Designing an antibody Fv against the phage gp6-like head-tail connector protein

Target sequence: MENENIKSIVEEVKEYLNITWIEEDAKIEKMVVRGINYLENEIAGIALDFKDNFNRELLFNYCRYVRNNAIEYFEENFSKELFRLQIKSAANEVTKI

Starting Fv, numbered sequentially along each chain: VH: QVQLQESGPGLVAPSQSLSITCTVSGFSISKDPFNWVRQPPGKGLEWLGMILIFGAPDYNSALKSRLSISKDNSKSQVFLKMNSLHTDDTARYYCARLRLLNLDYWGQGTTLTVSS VL: DIVLTQSPASLSASVGETVTITCRASGNLDNALAWYQQKQGKSPQLLVYYASYLADGVPSRFSGSGSGTQYSLKINSLQPEDFGSYYCQHLEDVPLTFGGGTKLEIK

Modelled complex:
């Protein structure tokens, strides 16, 4: 689940944000790692598969909000999606048992 | 041990507002969503809404315009406010913790009567 | 919004009988369904979560089953303490609506 290629995700985030230059790559990578950690450890409680479109788009929006200095609005604006992530993750945890 | 205890005004006149507080002891409220559920006398359970772990609320769509749910993590309290009350809002009001796809802890509930 | 239709609305049964309560959803729940018991004058108590998992302390005579849009709660060999009201609730997506309830009375 956690075995996504970080560099591949960084390139996709750059495409999503229309970033064509390389000078911000280190900053974007830190933002992506922070977003993955937030979604996995603060929201879901388990490792996530970022090949899943729902998980991936949620990460992209997290990064967009961070980049635009709007992170304080992210949880309010995505409250339903974050809850849905928690539901999906709880279902996966229950079925492993 | 874990306890959830609702407290509210008991009796309120129509058109006024309701404020109910759920006081939680035995665990931190910062890590789980909390729900408000009501039950009119002799009737079933109605989900009103919840407060998510980061303080964003979600509401029953039919009641959304009249509801406000919030919390104060430092006081271990969850709040329900409802405006423009009518007699149909007479019910027992419960708070409940959401964990692992269920409501595992419920308060005892507090009764609201809306009457002139 | 997903609507839960619970049946029957009321049921009379004797101690020792087996009863089944059903909950039908207007959309796929993916097993995100819980069952609660409520005795007269008391708060609801969790019986079953994720369609078929028994909550801690719930007797094994209770069982939940189903998938998709159709779910059931079965109570084998009814005991006097089992009489009361039963509710299903889905947790697939907000709003987290309840079924209309089933009142189980002693015959």

All structures and binding outcomes here are computational predictions, not measurements.

1. How do heavy-chain K31→Y in CDR-H1 and light-chain Y53→W in CDR-L2 affect binding? Prediction: The mutant is predicted to bind worse than the starting parent sequence, which is retained. Both substitutions add aromatic bulk, and the first removes a positive charge. Neither antibody settles into a reliable pose, so contacts cannot explain the difference.

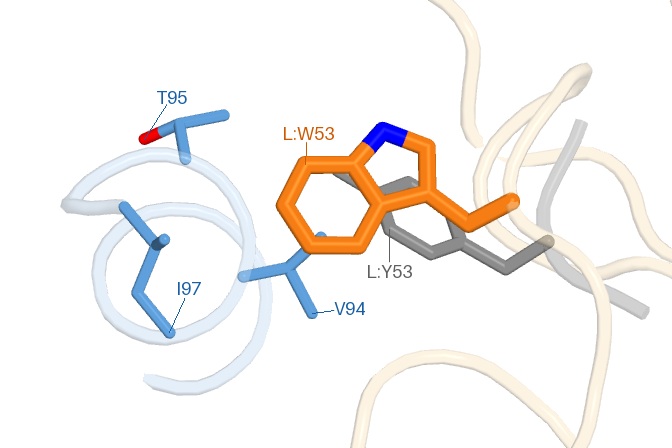
Light-chain Y53→W with target V94, T95 and I97, showing the old side chain in gray, the new in orange and the target in blue. Only one of the repeated predictions is pictured each time, with dashes for its possible hydrogen bonds; the discussion ignores those that don't recur across predictions.

2. What follows from heavy-chain I53→Y and L98→I with light-chain L96→D? Prediction: This is a poorer predicted binder, and it is dropped. CDR-H2 gains a ring, CDR-H3 a side chain branched nearer the backbone, and CDR-L3 a negative charge. With the pose still uncertain, no one substitution can be blamed.

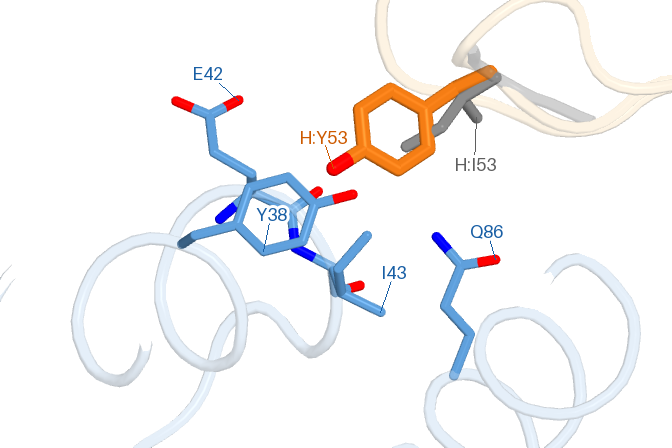
Heavy-chain I53→Y with target Y38, E42, I43 and Q86.

3. What happens with heavy-chain M50→V and F54→K, both in CDR-H2? Prediction: Binding is predicted to be worse, so the parent sequence stays. The loop gives up nonpolar surface at both positions, but there is no dependable pose to show whether that is the cause.

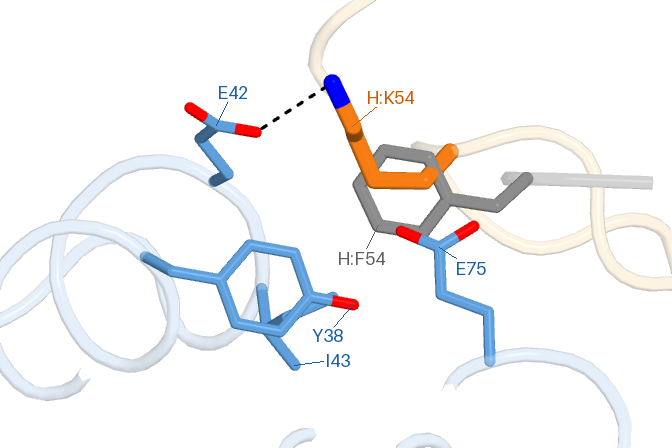
Heavy-chain F54→K with target Y38, E42, I43 and E75.

4. How does heavy-chain L100→D fare alongside light-chain Y50→R and L96→T? Prediction: The mutant is predicted to bind worse and is set aside. Largely hydrophobic side chains in CDR-H3, CDR-L2 and CDR-L3 become charged or polar, and so costlier to bury. The placement on the target remains too uncertain to test that explanation.

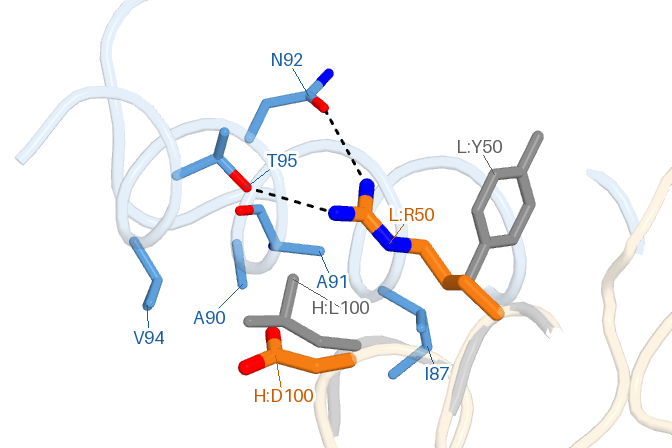
Light-chain Y50→R and heavy-chain L100→D with target I87, A90, A91, N92, V94 and T95, the old binder laid onto the new pose.

5. What does light-chain D93→Q do on its own? Prediction: Predicted binding is about the same, and the parent sequence is kept. Replacing this CDR-L3 acid with a longer, neutral amide leaves the pose unresolved.

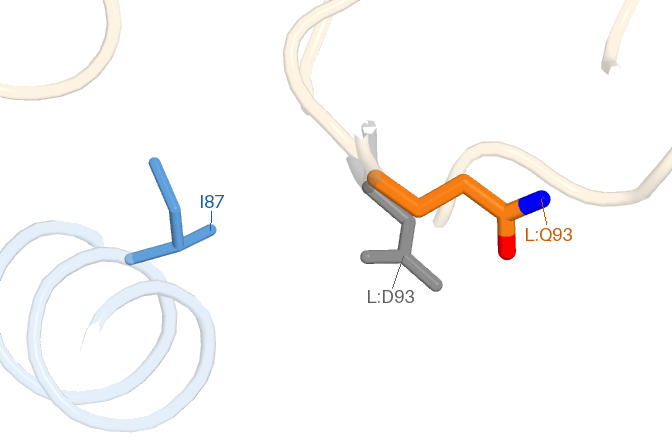
Light-chain D93→Q with target I87.

6. What if light-chain D93→Q comes with light-chain A32→V and E92→F? Prediction: The mutant is predicted to bind better and becomes the parent sequence. A defined pose emerges, in which V32 of CDR-L1 rests against target I87, a natural hydrophobic pairing. In CDR-L3, Q93 grazes target R84, while F92 makes no lasting contact. Since D93→Q did little alone, the gain probably needs at least one of the other substitutions.

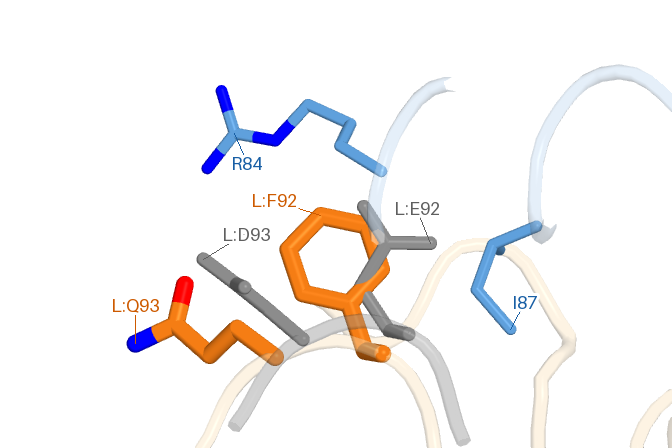
Light-chain D93→Q and E92→F with target R84 and I87.

7. What is the effect of light-chain Y53→A? Prediction: A poorer predicted binder results, and Y53 is retained. The tyrosine lies against target V94, whereas alanine makes no stable contact. The hydrogen bond from heavy-chain D58 to target S79 also disappears, so the cost may reflect a wider shift in the interface.

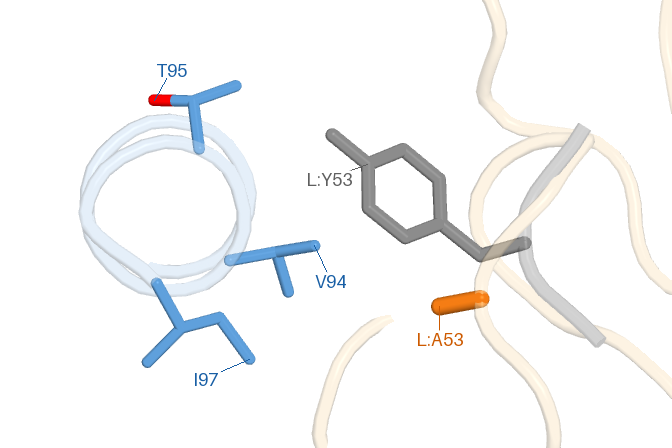
Light-chain Y53→A with target V94, T95 and I97.

8. How does heavy-chain D58→E in CDR-H2 compare? Prediction: It is predicted to bind better and is carried forward. Aspartate hydrogen-bonds to target S79. Glutamate keeps that bond, packs against S79 and K80, and forms a salt bridge with K80, presumably because its extra methylene brings the charge within reach. Light-chain F92 also gains packing and a backbone hydrogen bond with target R84, and light-chain V94 settles against target F83.

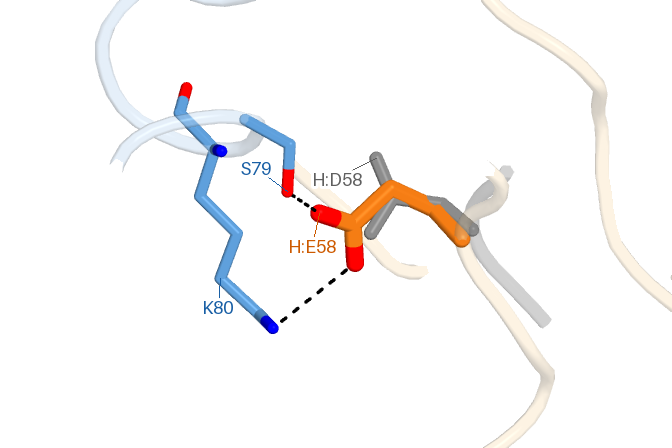
Heavy-chain D58→E with target S79 and K80.

9. What comes of heavy-chain A56→P with light-chain Y49→H? Prediction: Predicted binding is far worse, and both are discarded. In CDR-H2, alanine skims target E75, E76 and S79, while proline presses on E76. Framework position 49 meets target V94 with either ring. Light-chain Y53 gains target T95, but light-chain F92 loses its hydrogen bond to target R84 and light-chain V94 its packing on F83. A stiffer loop or a smaller, more polar ring may unsettle the fit; this mutant cannot tell which.

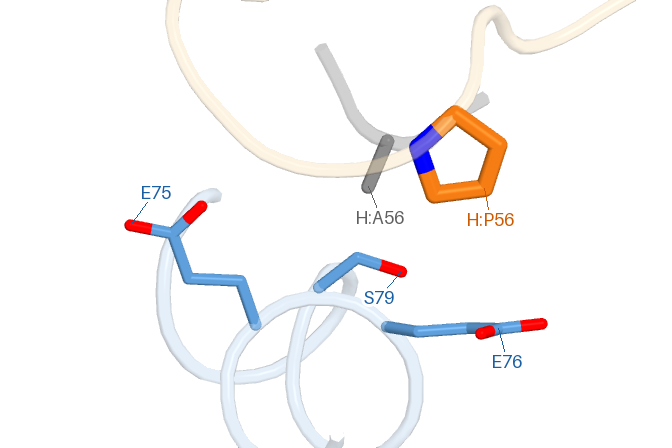
Heavy-chain A56→P with target E75, E76 and S79.

10. How do light-chain L91→V and V94→Y in CDR-L3 fare? Prediction: The mutant is predicted to bind worse, leaving the parent sequence in place. Position 91 only brushes target F83 and I87 either way. The new tyrosine keeps valine's contact with F83 and extends to target K80, but heavy-chain E58 loses its salt bridge and packing with K80, and heavy-chain L52 loses F83. The large ring may crowd the heavy chain away from its partners.

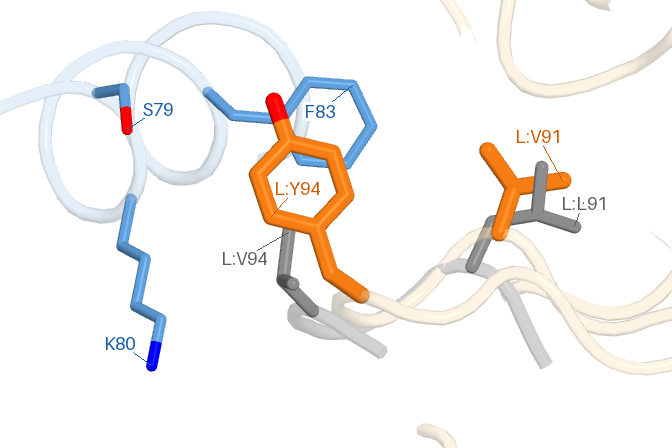
Light-chain V94→Y and L91→V with target S79, K80 and F83.

11. What about heavy-chain P33→N with light-chain V94→A? Prediction: This is a better predicted binder and the new parent sequence. In CDR-H1, proline makes no persistent contact, whereas asparagine hydrogen-bonds to target Q86, amide to amide. The alanine gives up packing on target F83, only grazing it and K80. Heavy-chain L100 gains target A90, heavy-chain L101 trades target A91 for V94, and light-chain Q93 packs against target R84. The new bond and the reduced bulk could each contribute.

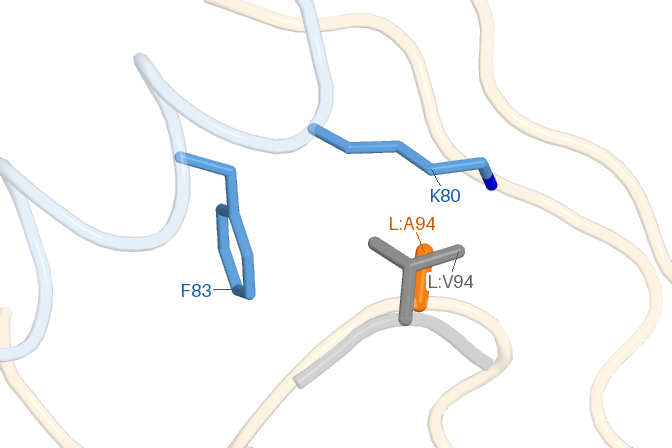
Light-chain V94→A with target K80 and F83.

12. What results from heavy-chain L101→F and light-chain Y53→L? Prediction: The mutant is predicted to bind far worse and is not kept. In CDR-H3, leucine lies across target I87, A90 and V94; phenylalanine picks up A91 but loses I87. Light-chain L53 scarcely reaches target V94, which tyrosine packs against, and light-chain Y49 loses that residue too. The shape match to this nonpolar stretch of helix seems to suffer, though the substitutions cannot be judged separately.

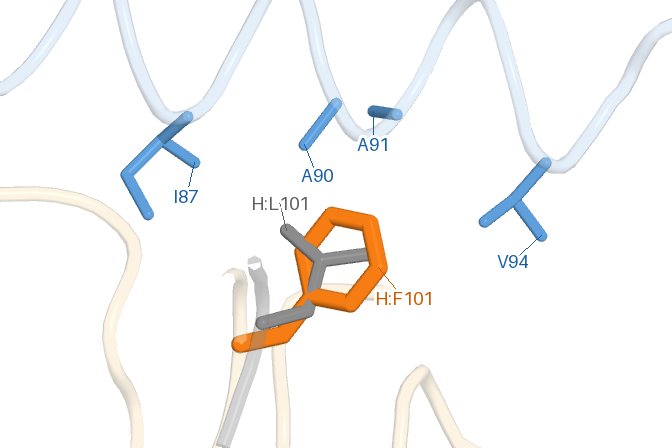
Heavy-chain L101→F with target I87, A90, A91 and V94.

13. How do heavy-chain I53→N and L100→G change things? Prediction: Binding is predicted to be better, and both enter the parent sequence. Isoleucine only brushes target E42 and Q86, while asparagine hydrogen-bonds to Q86 and the backbone of E42, plausibly a better match for these polar groups. Glycine gives up packing on target A90, just skimming it and I87, but may make room for heavy-chain L101, which regains target A91. Light-chain Q93 loosens from target R84. Neither substitution can take sole credit.

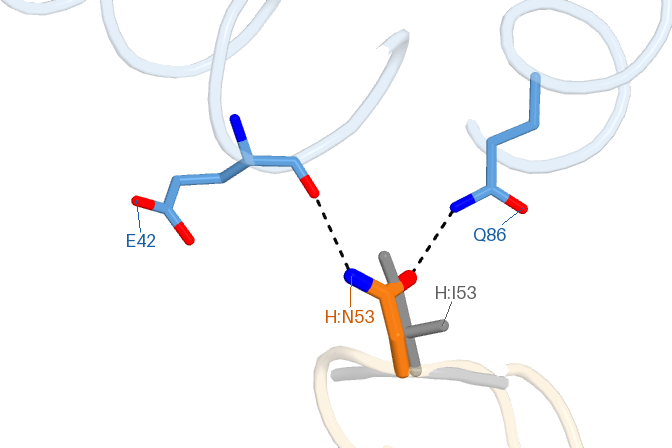
Heavy-chain I53→N with target E42 and Q86.

14. What does light-chain Y53→D do? Prediction: Predicted binding is essentially unchanged, and the parent sequence keeps tyrosine. Aspartate makes only a glancing contact with target V94, so the ring's packing appears dispensable here. Unlike alanine in an earlier parent sequence, it costs no contacts elsewhere, which may account for the difference.

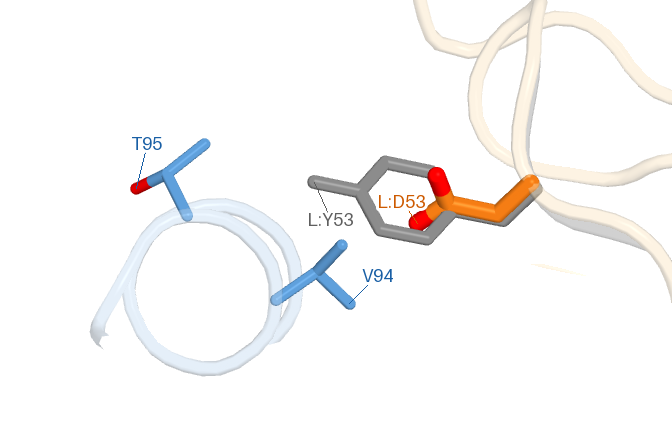
Light-chain Y53→D with target V94 and T95.

15. What is the effect of light-chain D30→E with Q93→K? Prediction: The mutant is predicted to bind about equally well and is not adopted. In CDR-L1, glutamate forms a salt bridge with target R84, where aspartate has no regular partner. Lysine, like glutamine, merely grazes target F83 and R84. The bridge may be worth little, or a positive charge beside R84 may offset it.

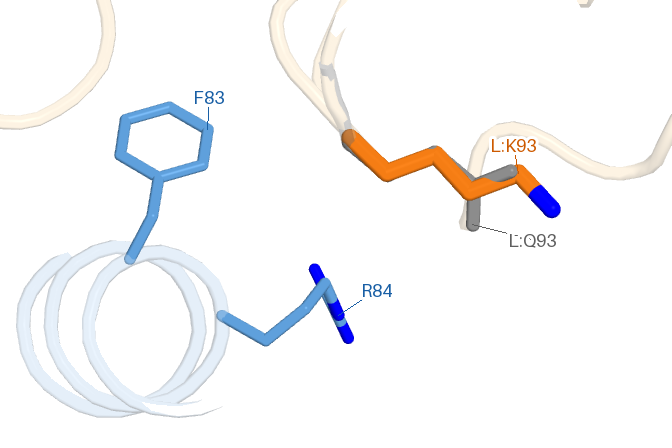
Light-chain Q93→K with target F83 and R84.

16. How does heavy-chain F34→V fare with light-chain F92→Y and Q93→L? Prediction: There is little change in predicted binding, so the parent sequence stands. Position 34 in CDR-H1 has no sustained target contact either way. Y92 preserves the packing and backbone hydrogen bond with target R84, as expected of a similar ring. L93 turns a light touch on R84 into packing, without net benefit.

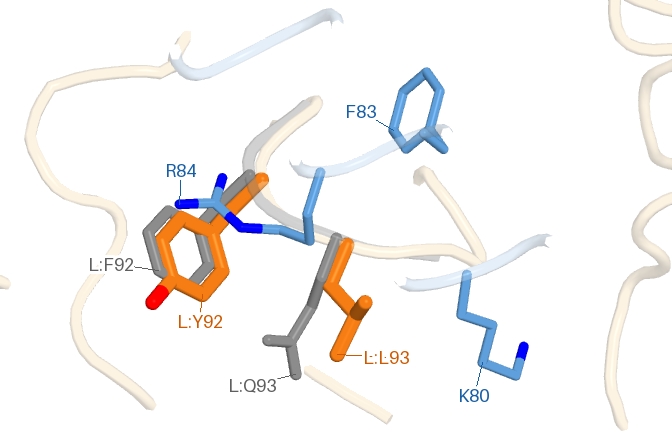
Light-chain F92→Y and Q93→L with target K80, F83 and R84.

17. What happens with heavy-chain N53→T? Prediction: Predicted binding stays about level, and asparagine is retained. Threonine, also small and polar, keeps the hydrogen bond to target Q86 but loses the one to the E42 backbone, suggesting that the latter is expendable.

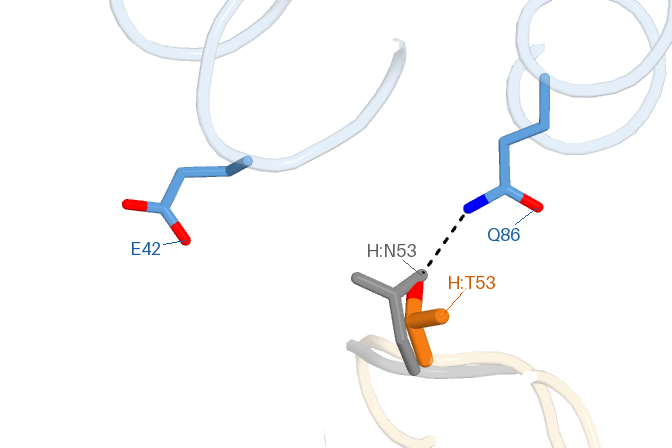
Heavy-chain N53→T with target E42 and Q86.

18. What follows from heavy-chain N33→V and M50→W with light-chain Y53→W? Prediction: This is a far poorer predicted binder, and it is dropped. Valine's side chain cannot hydrogen-bond and hardly meets target Q86. The tryptophans keep their predecessors' contacts, W50 with target F83 and W53 with target V94. Elsewhere, heavy-chain N53 loses its bond to target E42, heavy-chain E58 its salt bridge with K80, and light-chain F92 its bond to R84. Added bulk may disturb these polar contacts, compounding the loss at Q86.

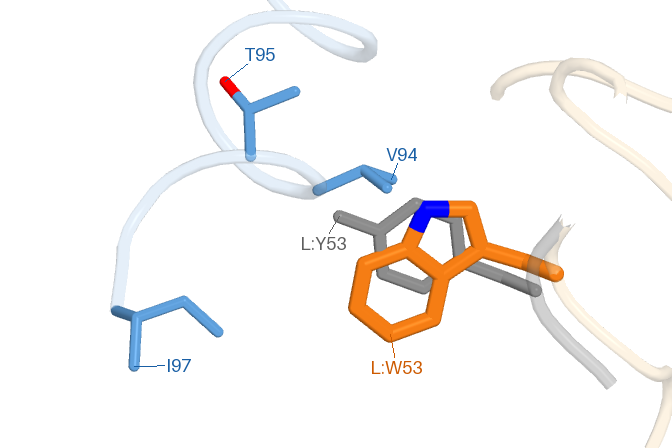
Light-chain Y53→W with target V94, T95 and I97.

The best design is mutant 13, which has a well-defined modelled interface and is predicted to bind far better than the start. It carries heavy-chain P33→N, I53→N, D58→E and L100→G, and light-chain A32→V, E92→F, D93→Q and V94→A.

Final sequence: VH: QVQLQESGPGLVAPSQSLSITCTVSGFSISKDNFNWVRQPPGKGLEWLGMILNFGAPEYNSALKSRLSISKDNSKSQVFLKMNSLHTDDTARYYCARLRGLNLDYWGQGTTLTVSS VL: DIVLTQSPASLSASVGETVTITCRASGNLDNVLAWYQQKQGKSPQLLVYYASYLADGVPSRFSGSGSGTQYSLKINSLQPEDFGSYYCQHLFQAPLTFGGGTKLEIK

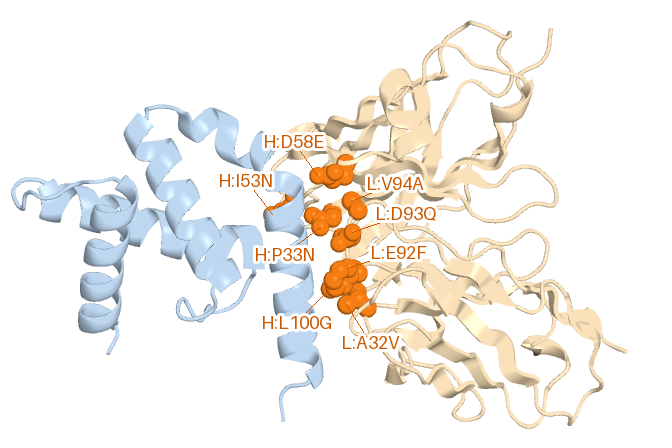
The whole final complex, with the target pale blue, the binder pale orange and side chains that differ from the start as orange spheres.

Against this helical surface, the predictions favor hydrophobic packing combined with well-placed polar partners. Target F83 is met by heavy-chain M50, L52 and L98 and light-chain L96, all aliphatic. Heavy-chain L101 spans target I87, A90, A91 and V94, and light-chain V32 also meets I87. Rings cover the flanks: heavy-chain F54 on target I43, E75, S79 and L82, light-chain Y50 on target A91, V94 and T95, and light-chain Y53, where aspartate is tolerated, on target V94.

For the polar contacts, the predictions favor glutamate at heavy-chain 58 to reach target S79 and K80, and small hydrogen-bonding side chains facing target Q86: asparagine at heavy-chain 33 and asparagine or threonine at 53. Either phenylalanine or tyrosine at light-chain 92 suits target R84, while mutants with further contacts to R84 show no predicted gain.

The predictions also favor small residues at heavy-chain 100 and light-chain 94. They disfavor alanine at light-chain 53 and, on the evidence of combined substitutions only, proline at heavy-chain 56, histidine at light-chain 49, valine at heavy-chain 33, and large rings at heavy-chain 50, heavy-chain 101 or light-chain 94.